# Reading a nanobody interface on a DUF5348 protein

An aspartate on a target loop, met by three positively charged side chains of the starting nanobody, marks this site on a DUF5348 domain-containing protein from Bacillaceae.

Target sequence: MKHEWFPMSYHKEYGCWLLVKDDCGYPMHCGESFLLCIDGDRGVPCRLELGRQWYVVVGSEGVKLNLRTNEIYNIAI

Starting nanobody: QLQLVESGGGLVQAGGSMRLSCAASRNSGIVRMGWHRQAPGKQRELVAKIVLQLITYADSVKGRFTISRDNTKNTVYLQMNSLKVEDTAVYYCAARYIKSKELYWGQGTQVTVSS

Computed backbone of the complex, before any changes:
């Protein structure tokens, strides 16, 4: 089964990440969980958080992976 | 209310270039800016759009038109190169704000490409 992937892009003026669907932006909040696409139709479970910068907490080990606000990420919710 | 002000249209010979500009009166909360066009007797069609950091072009303009945004983010541009007679249309700027599903439209600017 294929996941339905959506772009997640940063909105500088609002200071938050938006899920982009149908040319609309839906705010993502700290603590929200999703699959982060890593390759093709493969994703890793993670949770969005904000510290000194935006990051995701990946997997059961809680690995911190910083996000780049000029990058588009693909996610499944 | 959001106001969109287009500029840069006019008459140009085929093969020529033209740059359109669109300035939004309000900066806060813009998610999408883009260009549509409507030729006489045809329906309005997408030309190019920027949704946050995602850029999309209609197939008919890929490689010839470039959409860009000022880093201060209130103004979107359409650089039109290698213009063809079939590019003749009224070009409309369109924008969407966060949490709104409605597109807000400018008044349009005429682009006429003569052979």
């Amino acid at each position: 089964m294929k996941h339905e992937w959506f772009p997640m892009s940063y909105h500088k003026e609002y200071g938050c990440w938006l899920l982009v669907k149908d040319d609309c932006g839906y705010p993502m909040h700290c603590g929200e969980s999703f699959l982060l696409c890593i390759d093709g139709d493969r994703g890793v479970p993670c949770r969005l958080e904000l510290g000194r910068q935006w990051y995701v907490v990946v997997g059961s080990e809680g690995v911190k992976l910083n996000l780049r606000t000029n990058e588009i990420y693909n996610i499944a919710i | 209310q959001l106001q969109l002000v287009e500029s840069g249209g006019g008459l140009v010979q085929a093969g020529g270039s033209m740059r359109l500009s669109c300035a939004a009166s309000r900066n806060s909360g813009i998610v999408r800016m883009g260009w549509h066009r409507q030729a006489p007797g045809k329906q309005r069609e997408l030309v190019a759009k920027i949704v946050l950091q995602l850029i999309t072009y209609a197939d008919s303009v890929k490689g010839r038109f470039t959409i860009s945004r000022d880093n201060t983010k209130n103004t979107v541009y359409l650089q039109m190169n290698s213009l063809k007679v079939e590019d003749t249309a009224v070009y409309y700027c369109a924008a969407r704000y966060i949490k709104s599903k409605e597109l807000y439209w400018g008044q349009g600017t005429q682009v006429t490409v003569s052979s």

All structures and binding effects here are computed, and none is measured. Numbering runs sequentially along each chain, without an antibody scheme. Each round makes one or two swaps in the parent sequence, the best nanobody so far, and only improvements are carried forward.

## Glycine in place of Val51, lysine in place of Arg96

Val51 in CDR2 and Arg96 in CDR3 both touch target Asp23, and the arginine hydrogen-bonds to its backbone. What happens when both change?

Predicted binding is far weaker. The variant finds no reliable placement, and neither swap can be blamed alone.

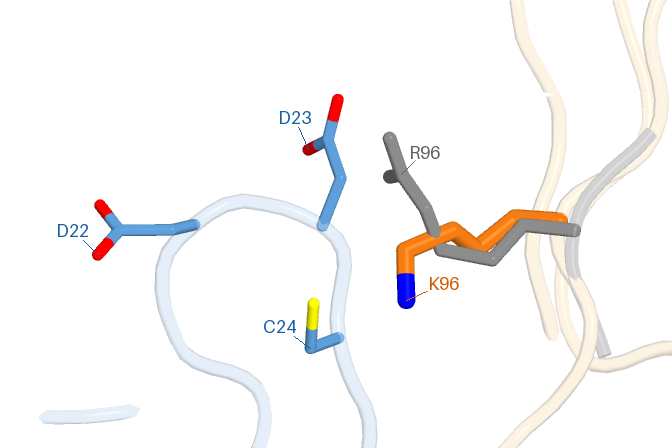
Lysine (orange) in place of Arg96 (gray), overlaid on the parent's pose near target Asp22, Asp23 and Cys24 (blue). Each close-up shows one of several predicted models, with close polar atoms joined by dashes; only those that persist from model to model count as bonds in the text.

## Valine in place of Leu52

Leu52 in CDR2 rests against the target's strand residues Ser9, His11 and Leu18. How does a shorter side chain fare?

The modelled interface improves greatly, and Val52 enters the parent sequence. Valine keeps the same partners, while binder Gln53 leaves target Asn70. The smaller residue may let the loop seat more comfortably.

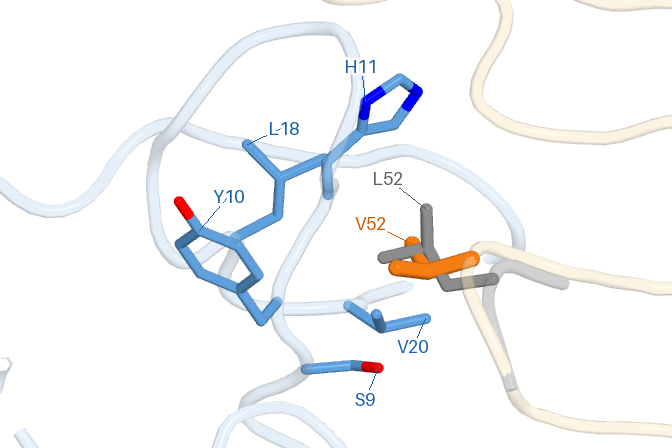
Valine in place of Leu52, by target Ser9, His11 and Leu18.

## Asparagine in place of Val51

Val51 lies against target Val20 and Asp23. What does a polar amide do here?

Predicted binding becomes much weaker, with no dependable docking arrangement. Asparagine is probably a poor partner for the nonpolar surface of target Val20.

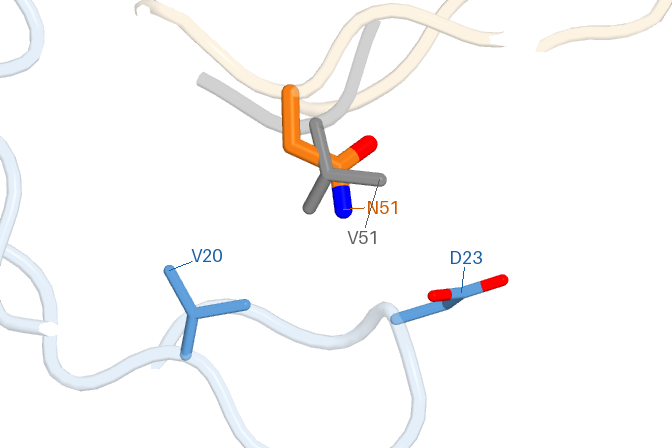
Asparagine in place of Val51, overlaid on the parent's pose near target Val20 and Asp23.

## Asparagine in place of Gln53

Gln53 in CDR2 touches target Ile72 and hydrogen-bonds to the target at Ser9 and the backbones of Tyr10 and Thr69. What follows from shortening it by one carbon?

The modelled interface deteriorates. Asparagine keeps the bonds to Ser9 and Tyr10 but loses Thr69 and Ile72, although binder Val52 gains target Val20. Spanning strand and loop seems to take glutamine's reach.

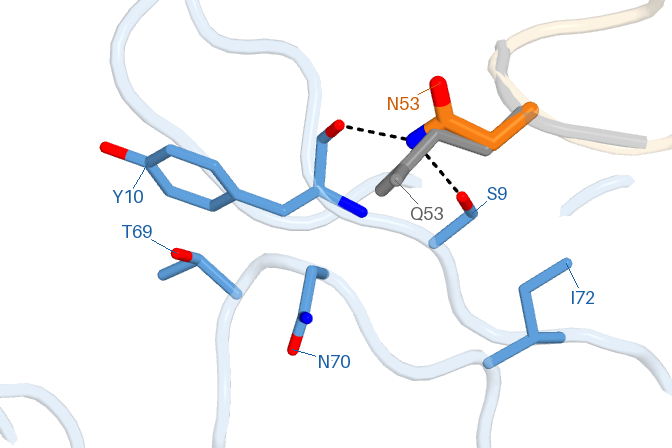
Asparagine in place of Gln53, with target Ser9, Tyr10, Thr69 and Ile72.

## Tyrosine in place of Arg32

Arg32 in CDR1 forms a salt bridge with target Asp23. How does an uncharged ring compare?

Predicted binding is stronger, and Tyr32 is kept. Tyrosine leans on Asp23, binder Lys99 gains a backbone hydrogen bond with target Gly25, and binder Lys101 meets target Cys24, though CDR2 loses some packing. Since binder Lys49 also pairs with Asp23, a second salt bridge may be dispensable.

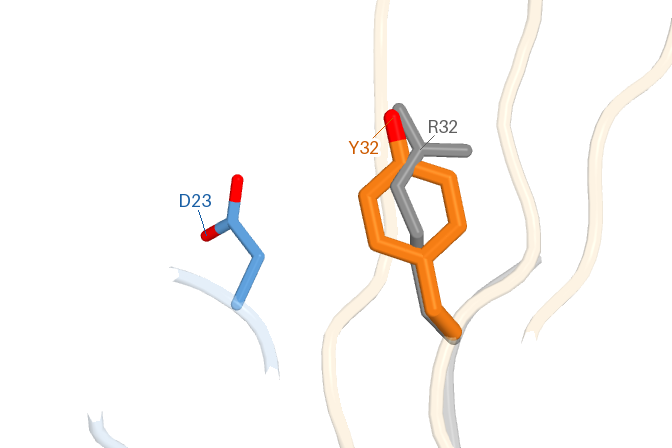
Tyrosine in place of Arg32, beside target Asp23.

## Leucine in place of Arg96

Arg96 now touches target Cys24 while bonding to the Asp23 backbone. What comes of a nonpolar replacement?

The swap weakens predicted binding. Leucine still meets Cys24, but binder Lys101 no longer does. The likely cost is the bond to Asp23, which leucine's side chain cannot donate.

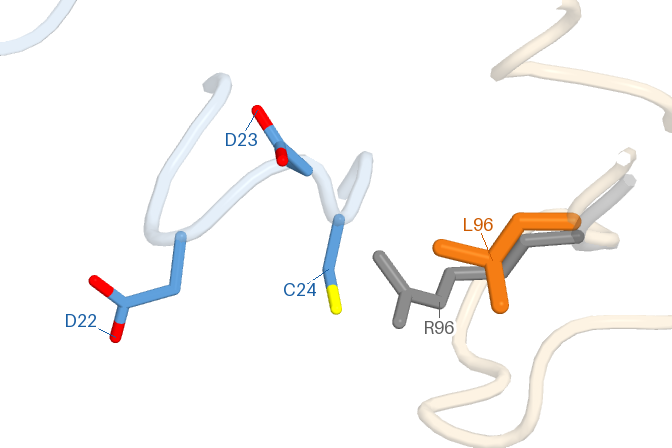
Leucine in place of Arg96, near target Asp22, Asp23 and Cys24.

## Leucine in place of Gly29, isoleucine in place of Val52

Gly29 in CDR1 only grazes target His11, while Val52 sits on target Ser9, His11 and Leu18. What does enlarging both do?

The modelled interface deteriorates. Leu29 reaches target Tyr14 and Ile52 keeps valine's partners, but binder Ile98 loses target Pro27. Crowding at either position could be responsible.

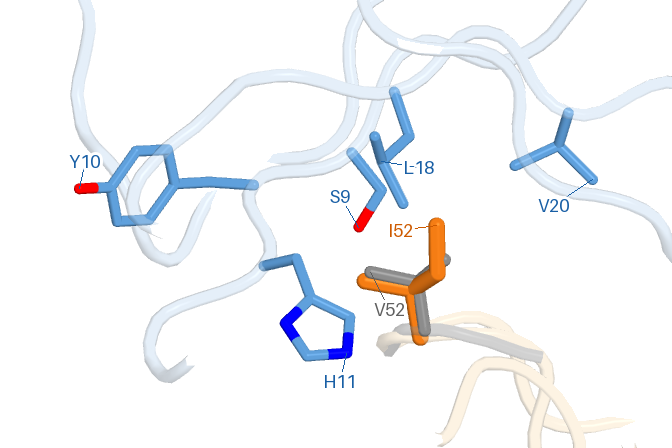
Isoleucine in place of Val52, by target Ser9, His11 and Leu18.

## Leucine in place of Val52

With binder Tyr32 present, how does leucine compare with valine against target Ser9, His11 and Leu18?

Predicted binding is far weaker. Leucine touches the same residues, but binder Gln53 loses its bond to the target's Tyr10 backbone and gains contact with Asn70 and Ile72. The extra bulk seems to displace this neighbor.

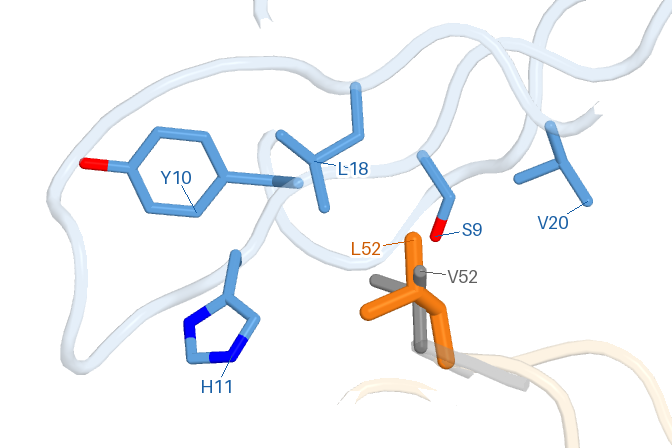
Leucine in place of Val52, facing target Ser9, Tyr10, His11 and Leu18.

## Threonine in place of Val52

Threonine has nearly valine's shape but carries a hydroxyl. How does it suit valine's seat on target Ser9, His11 and Leu18?

Weaker predicted binding results. Threonine touches and hydrogen-bonds to Ser9 but gives up His11 and Leu18, suggesting that nonpolar packing matters more here than an added bond.

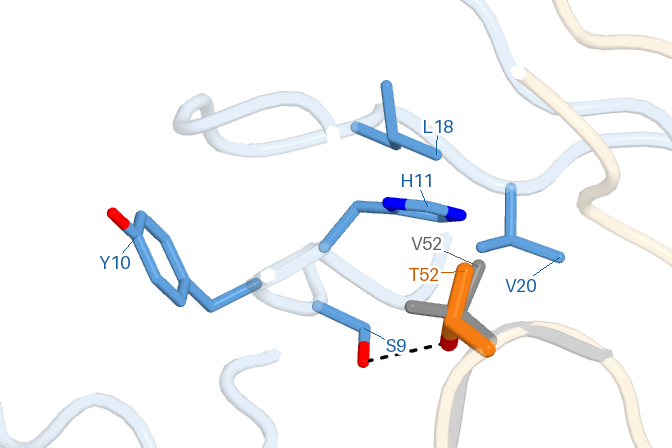
Threonine in place of Val52, near target Ser9, His11 and Leu18.

## Glycine in place of Lys99

Lys99 in CDR3 pairs backbone to backbone with target Gly25 and lies against target Pro27. What happens without its side chain?

Predicted binding is about the same, so the parent sequence stays. The Pro27 contact goes, but the hydrogen bond, which needs no side chain, persists. New packing elsewhere may offset the loss.

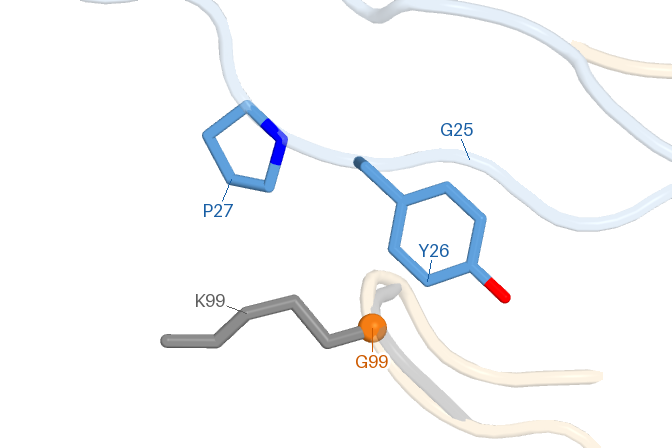
Glycine in place of Lys99, along target Gly25, Tyr26 and Pro27.

## Leucine in place of Val51

Val51 contacts target Val20 and Asp23. What is the effect of a larger nonpolar residue?

The modelled interface deteriorates. Leucine retains both partners, so the contacts do not explain the result, though valine's compact shape may fit better.

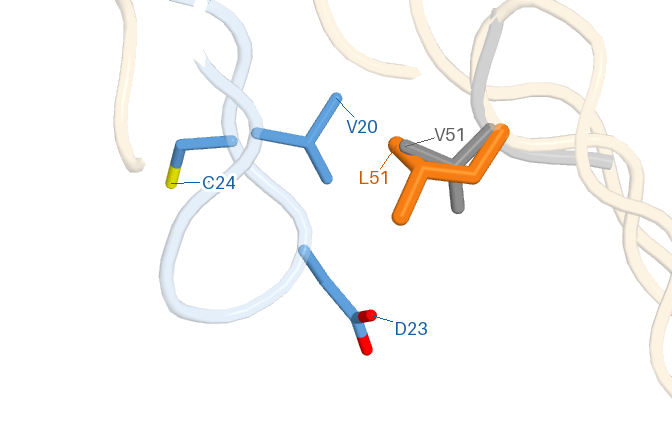
Leucine in place of Val51, with target Val20, Asp23 and Cys24.

## Leucine in place of Val31

Val31 in CDR1 nestles against target Leu18 and Gly25. How does a longer side chain fare there?

Predicted binding weakens. Leucine trades Leu18 for target Cys24, and despite some gains elsewhere, binder Val52, Arg96 and Ile98 lose target Leu18, Cys24 and Pro27, respectively. The added volume probably disturbs its neighbors.

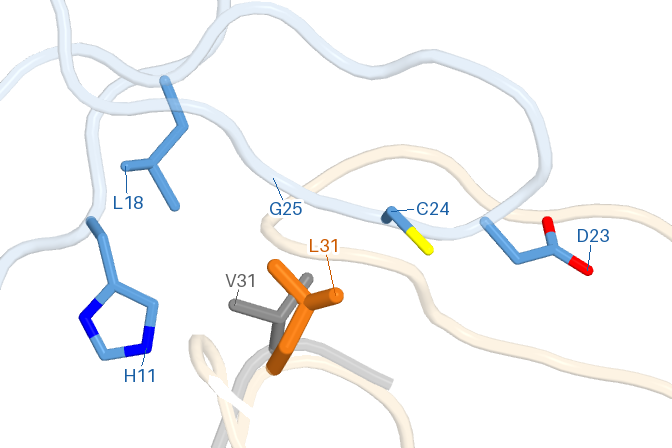
Leucine in place of Val31, among target Leu18, Cys24 and Gly25.

## Glutamate in place of Arg96

Arg96 bonds to the target's Asp23 backbone and touches Cys24. What does reversing its charge do?

Predicted binding is much weaker, and no trustworthy bound arrangement emerges. Glutamate cannot donate that hydrogen bond and is probably repelled by target Asp22 and Asp23.

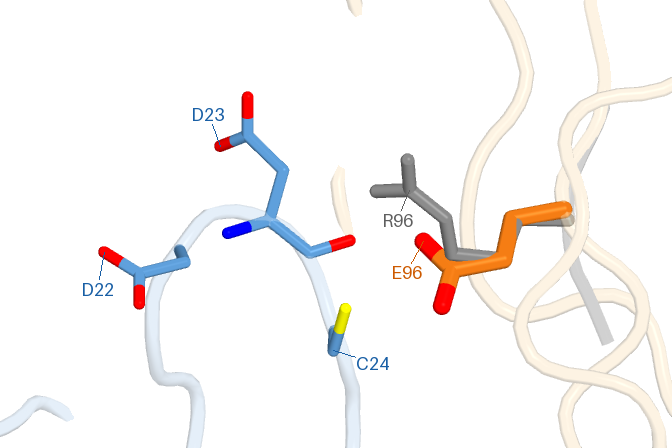
Glutamate in place of Arg96, overlaid on the parent's pose by target Asp22, Asp23 and Cys24.

## Tyrosine in place of Ile98

Ile98 in CDR3 sits among target Tyr14, Leu18 and Pro27. How does this patch take an aromatic ring?

The modelled interface deteriorates. Tyrosine keeps those partners, but binder Lys99 loses its bond to target Gly25 and binder Lys101 leaves target Cys24. The ring may push CDR3 off that strand.

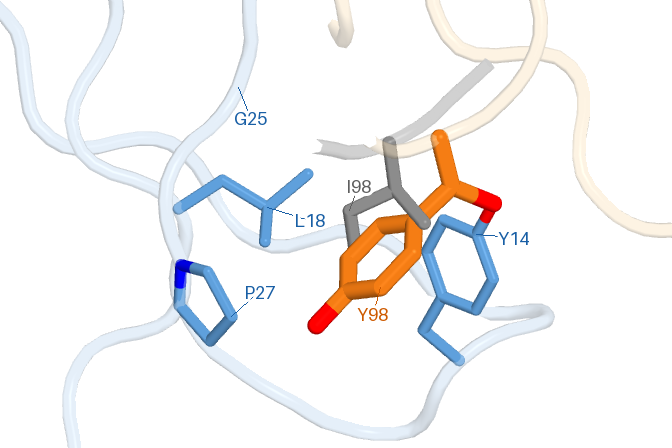
Tyrosine in place of Ile98, with target Tyr14, Leu18, Gly25 and Pro27.

## Tyrosine in place of Ser100

Ser100 in CDR3 just brushes target Cys24. What does a much bigger residue change?

Predicted binding holds about level, and serine stays. Tyrosine also only skims Cys24, suggesting a position on the rim of the interface.

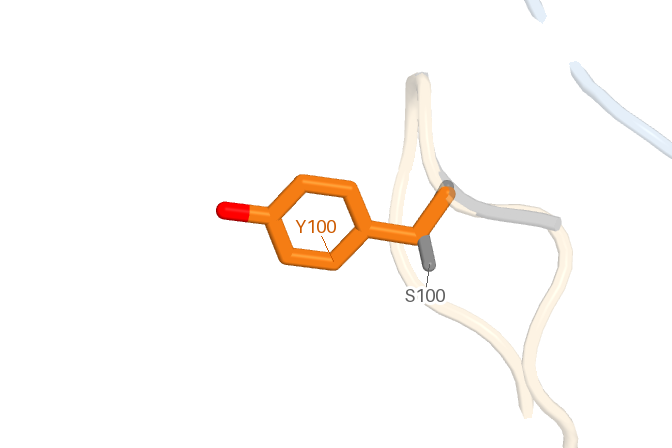
Tyrosine in place of Ser100, with no target residue close enough to draw.

## Phenylalanine in place of Tyr97

Tyr97 in CDR3 has no lasting contact with the target. Does its hydroxyl matter?

The modelled interface is essentially unchanged, and the swap is not kept. Phenylalanine likewise finds no steady partner, so the hydroxyl appears to contribute little.

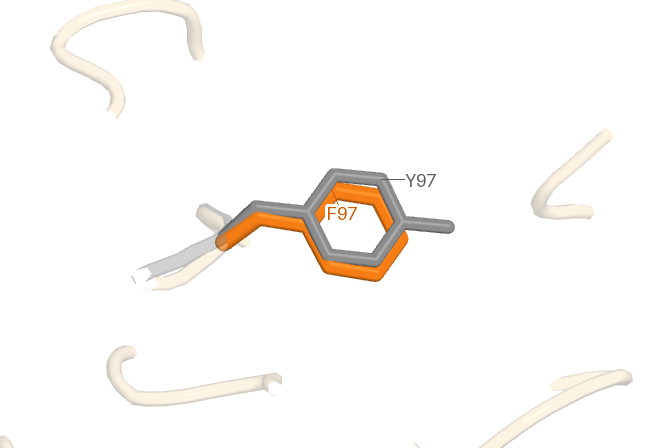
Phenylalanine in place of Tyr97, with no target residue near enough to show.

## Serine in place of Leu54

Leu54 in CDR2 covers target Pro7 and Ile72. How does a small polar residue compare?

Predicted binding is about the same, and leucine remains. Serine hardly reaches Ile72, binder Val52 loses target Leu18, and binder Ile98 gains target His11. The contacts do not readily explain this tolerance.

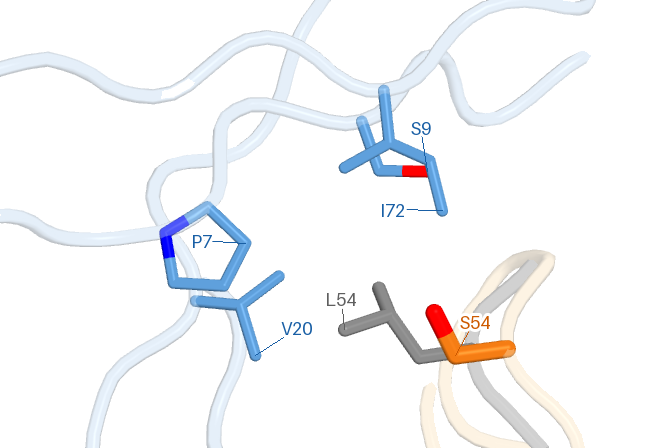
Serine in place of Leu54, near target Pro7 and Ile72.

## Alanine in place of both Gly29 and Val31

Gly29 grazes target His11, and Val31 contacts target Leu18 and Gly25. What happens when one grows and the other shrinks?

The modelled interface improves, and both alanines join the parent sequence. Ala29 lightly brushes target Tyr14, Ala31 only skims valine's partners, and binder Ile98 gains target His11. A less flexible, less crowded CDR1 could explain the improvement, but neither swap is tested alone.

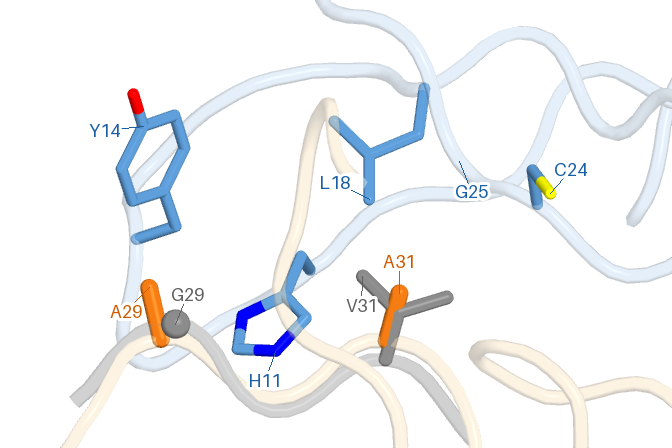
Alanine in place of Gly29 and Val31, with target His11, Tyr14, Leu18 and Gly25.

## Tryptophan in place of Arg96

Arg96 holds the target's Asp23 backbone and rests on Cys24. What does a bulky ring with its own hydrogen-bond donor do?

The modelled interface deteriorates sharply. Tryptophan lies against target Tyr26 and Pro27 instead, which suggests that the binder shifts once its hold on Asp23 is gone.

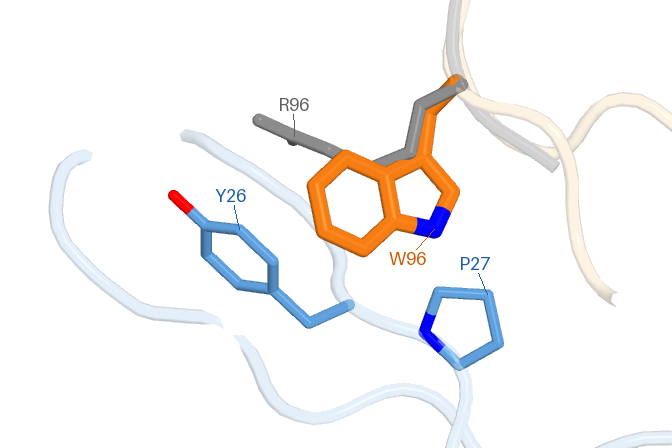
Tryptophan in place of Arg96 near target Tyr26 and Pro27, with the parent overlaid on the new pose.

## What this target wants from a binder

The best design overall carries Ala29, Ala31, Tyr32 and Val52. Its interface is confidently modelled, and its predicted binding is far stronger than the starting nanobody's.

Final sequence: QLQLVESGGGLVQAGGSMRLSCAASRNSAIAYMGWHRQAPGKQRELVAKIVVQLITYADSVKGRFTISRDNTKNTVYLQMNSLKVEDTAVYYCAARYIKSKELYWGQGTQVTVSS

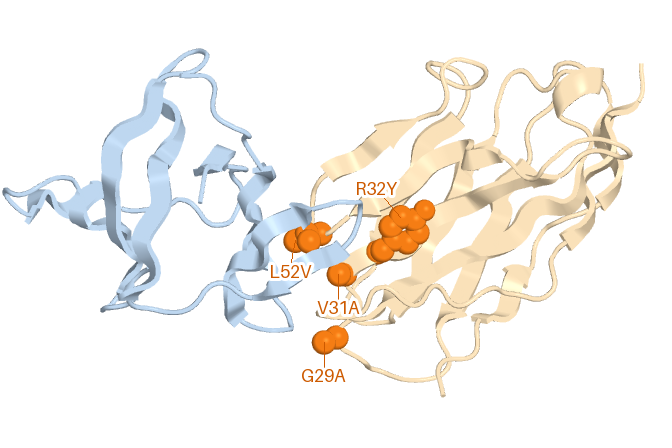
The final complex, with the target pale blue, the binder pale orange and side chains that differ from the start as orange spheres.

Around target Asp23, the predictions favor binder Arg96 bonding to the backbone, Lys49 supplying a salt bridge, and Tyr32 and Val51 packing alongside. On the target's strands, they favor compact, nonpolar valines at binder positions 51 and 52, followed by a glutamine at 53 long enough to link target Ser9 and Tyr10 with Thr69.

In CDR3, the preferred arrangement has Ile98 against target His11, Tyr14, Leu18 and Pro27, and the backbone of position 99 paired with target Gly25. Alanines at binder positions 29 and 31 are favored as a pair. Framework Asn71 also bonds to target Glu13, though no swap tests it. Binder positions 54, 97, 99 and 100 each tolerate the one swap tried.

The predictions argue against replacing binder Arg96, shortening Gln53, putting polar side chains at 51 or 52, and adding bulk at 31, 51, 52 or 98.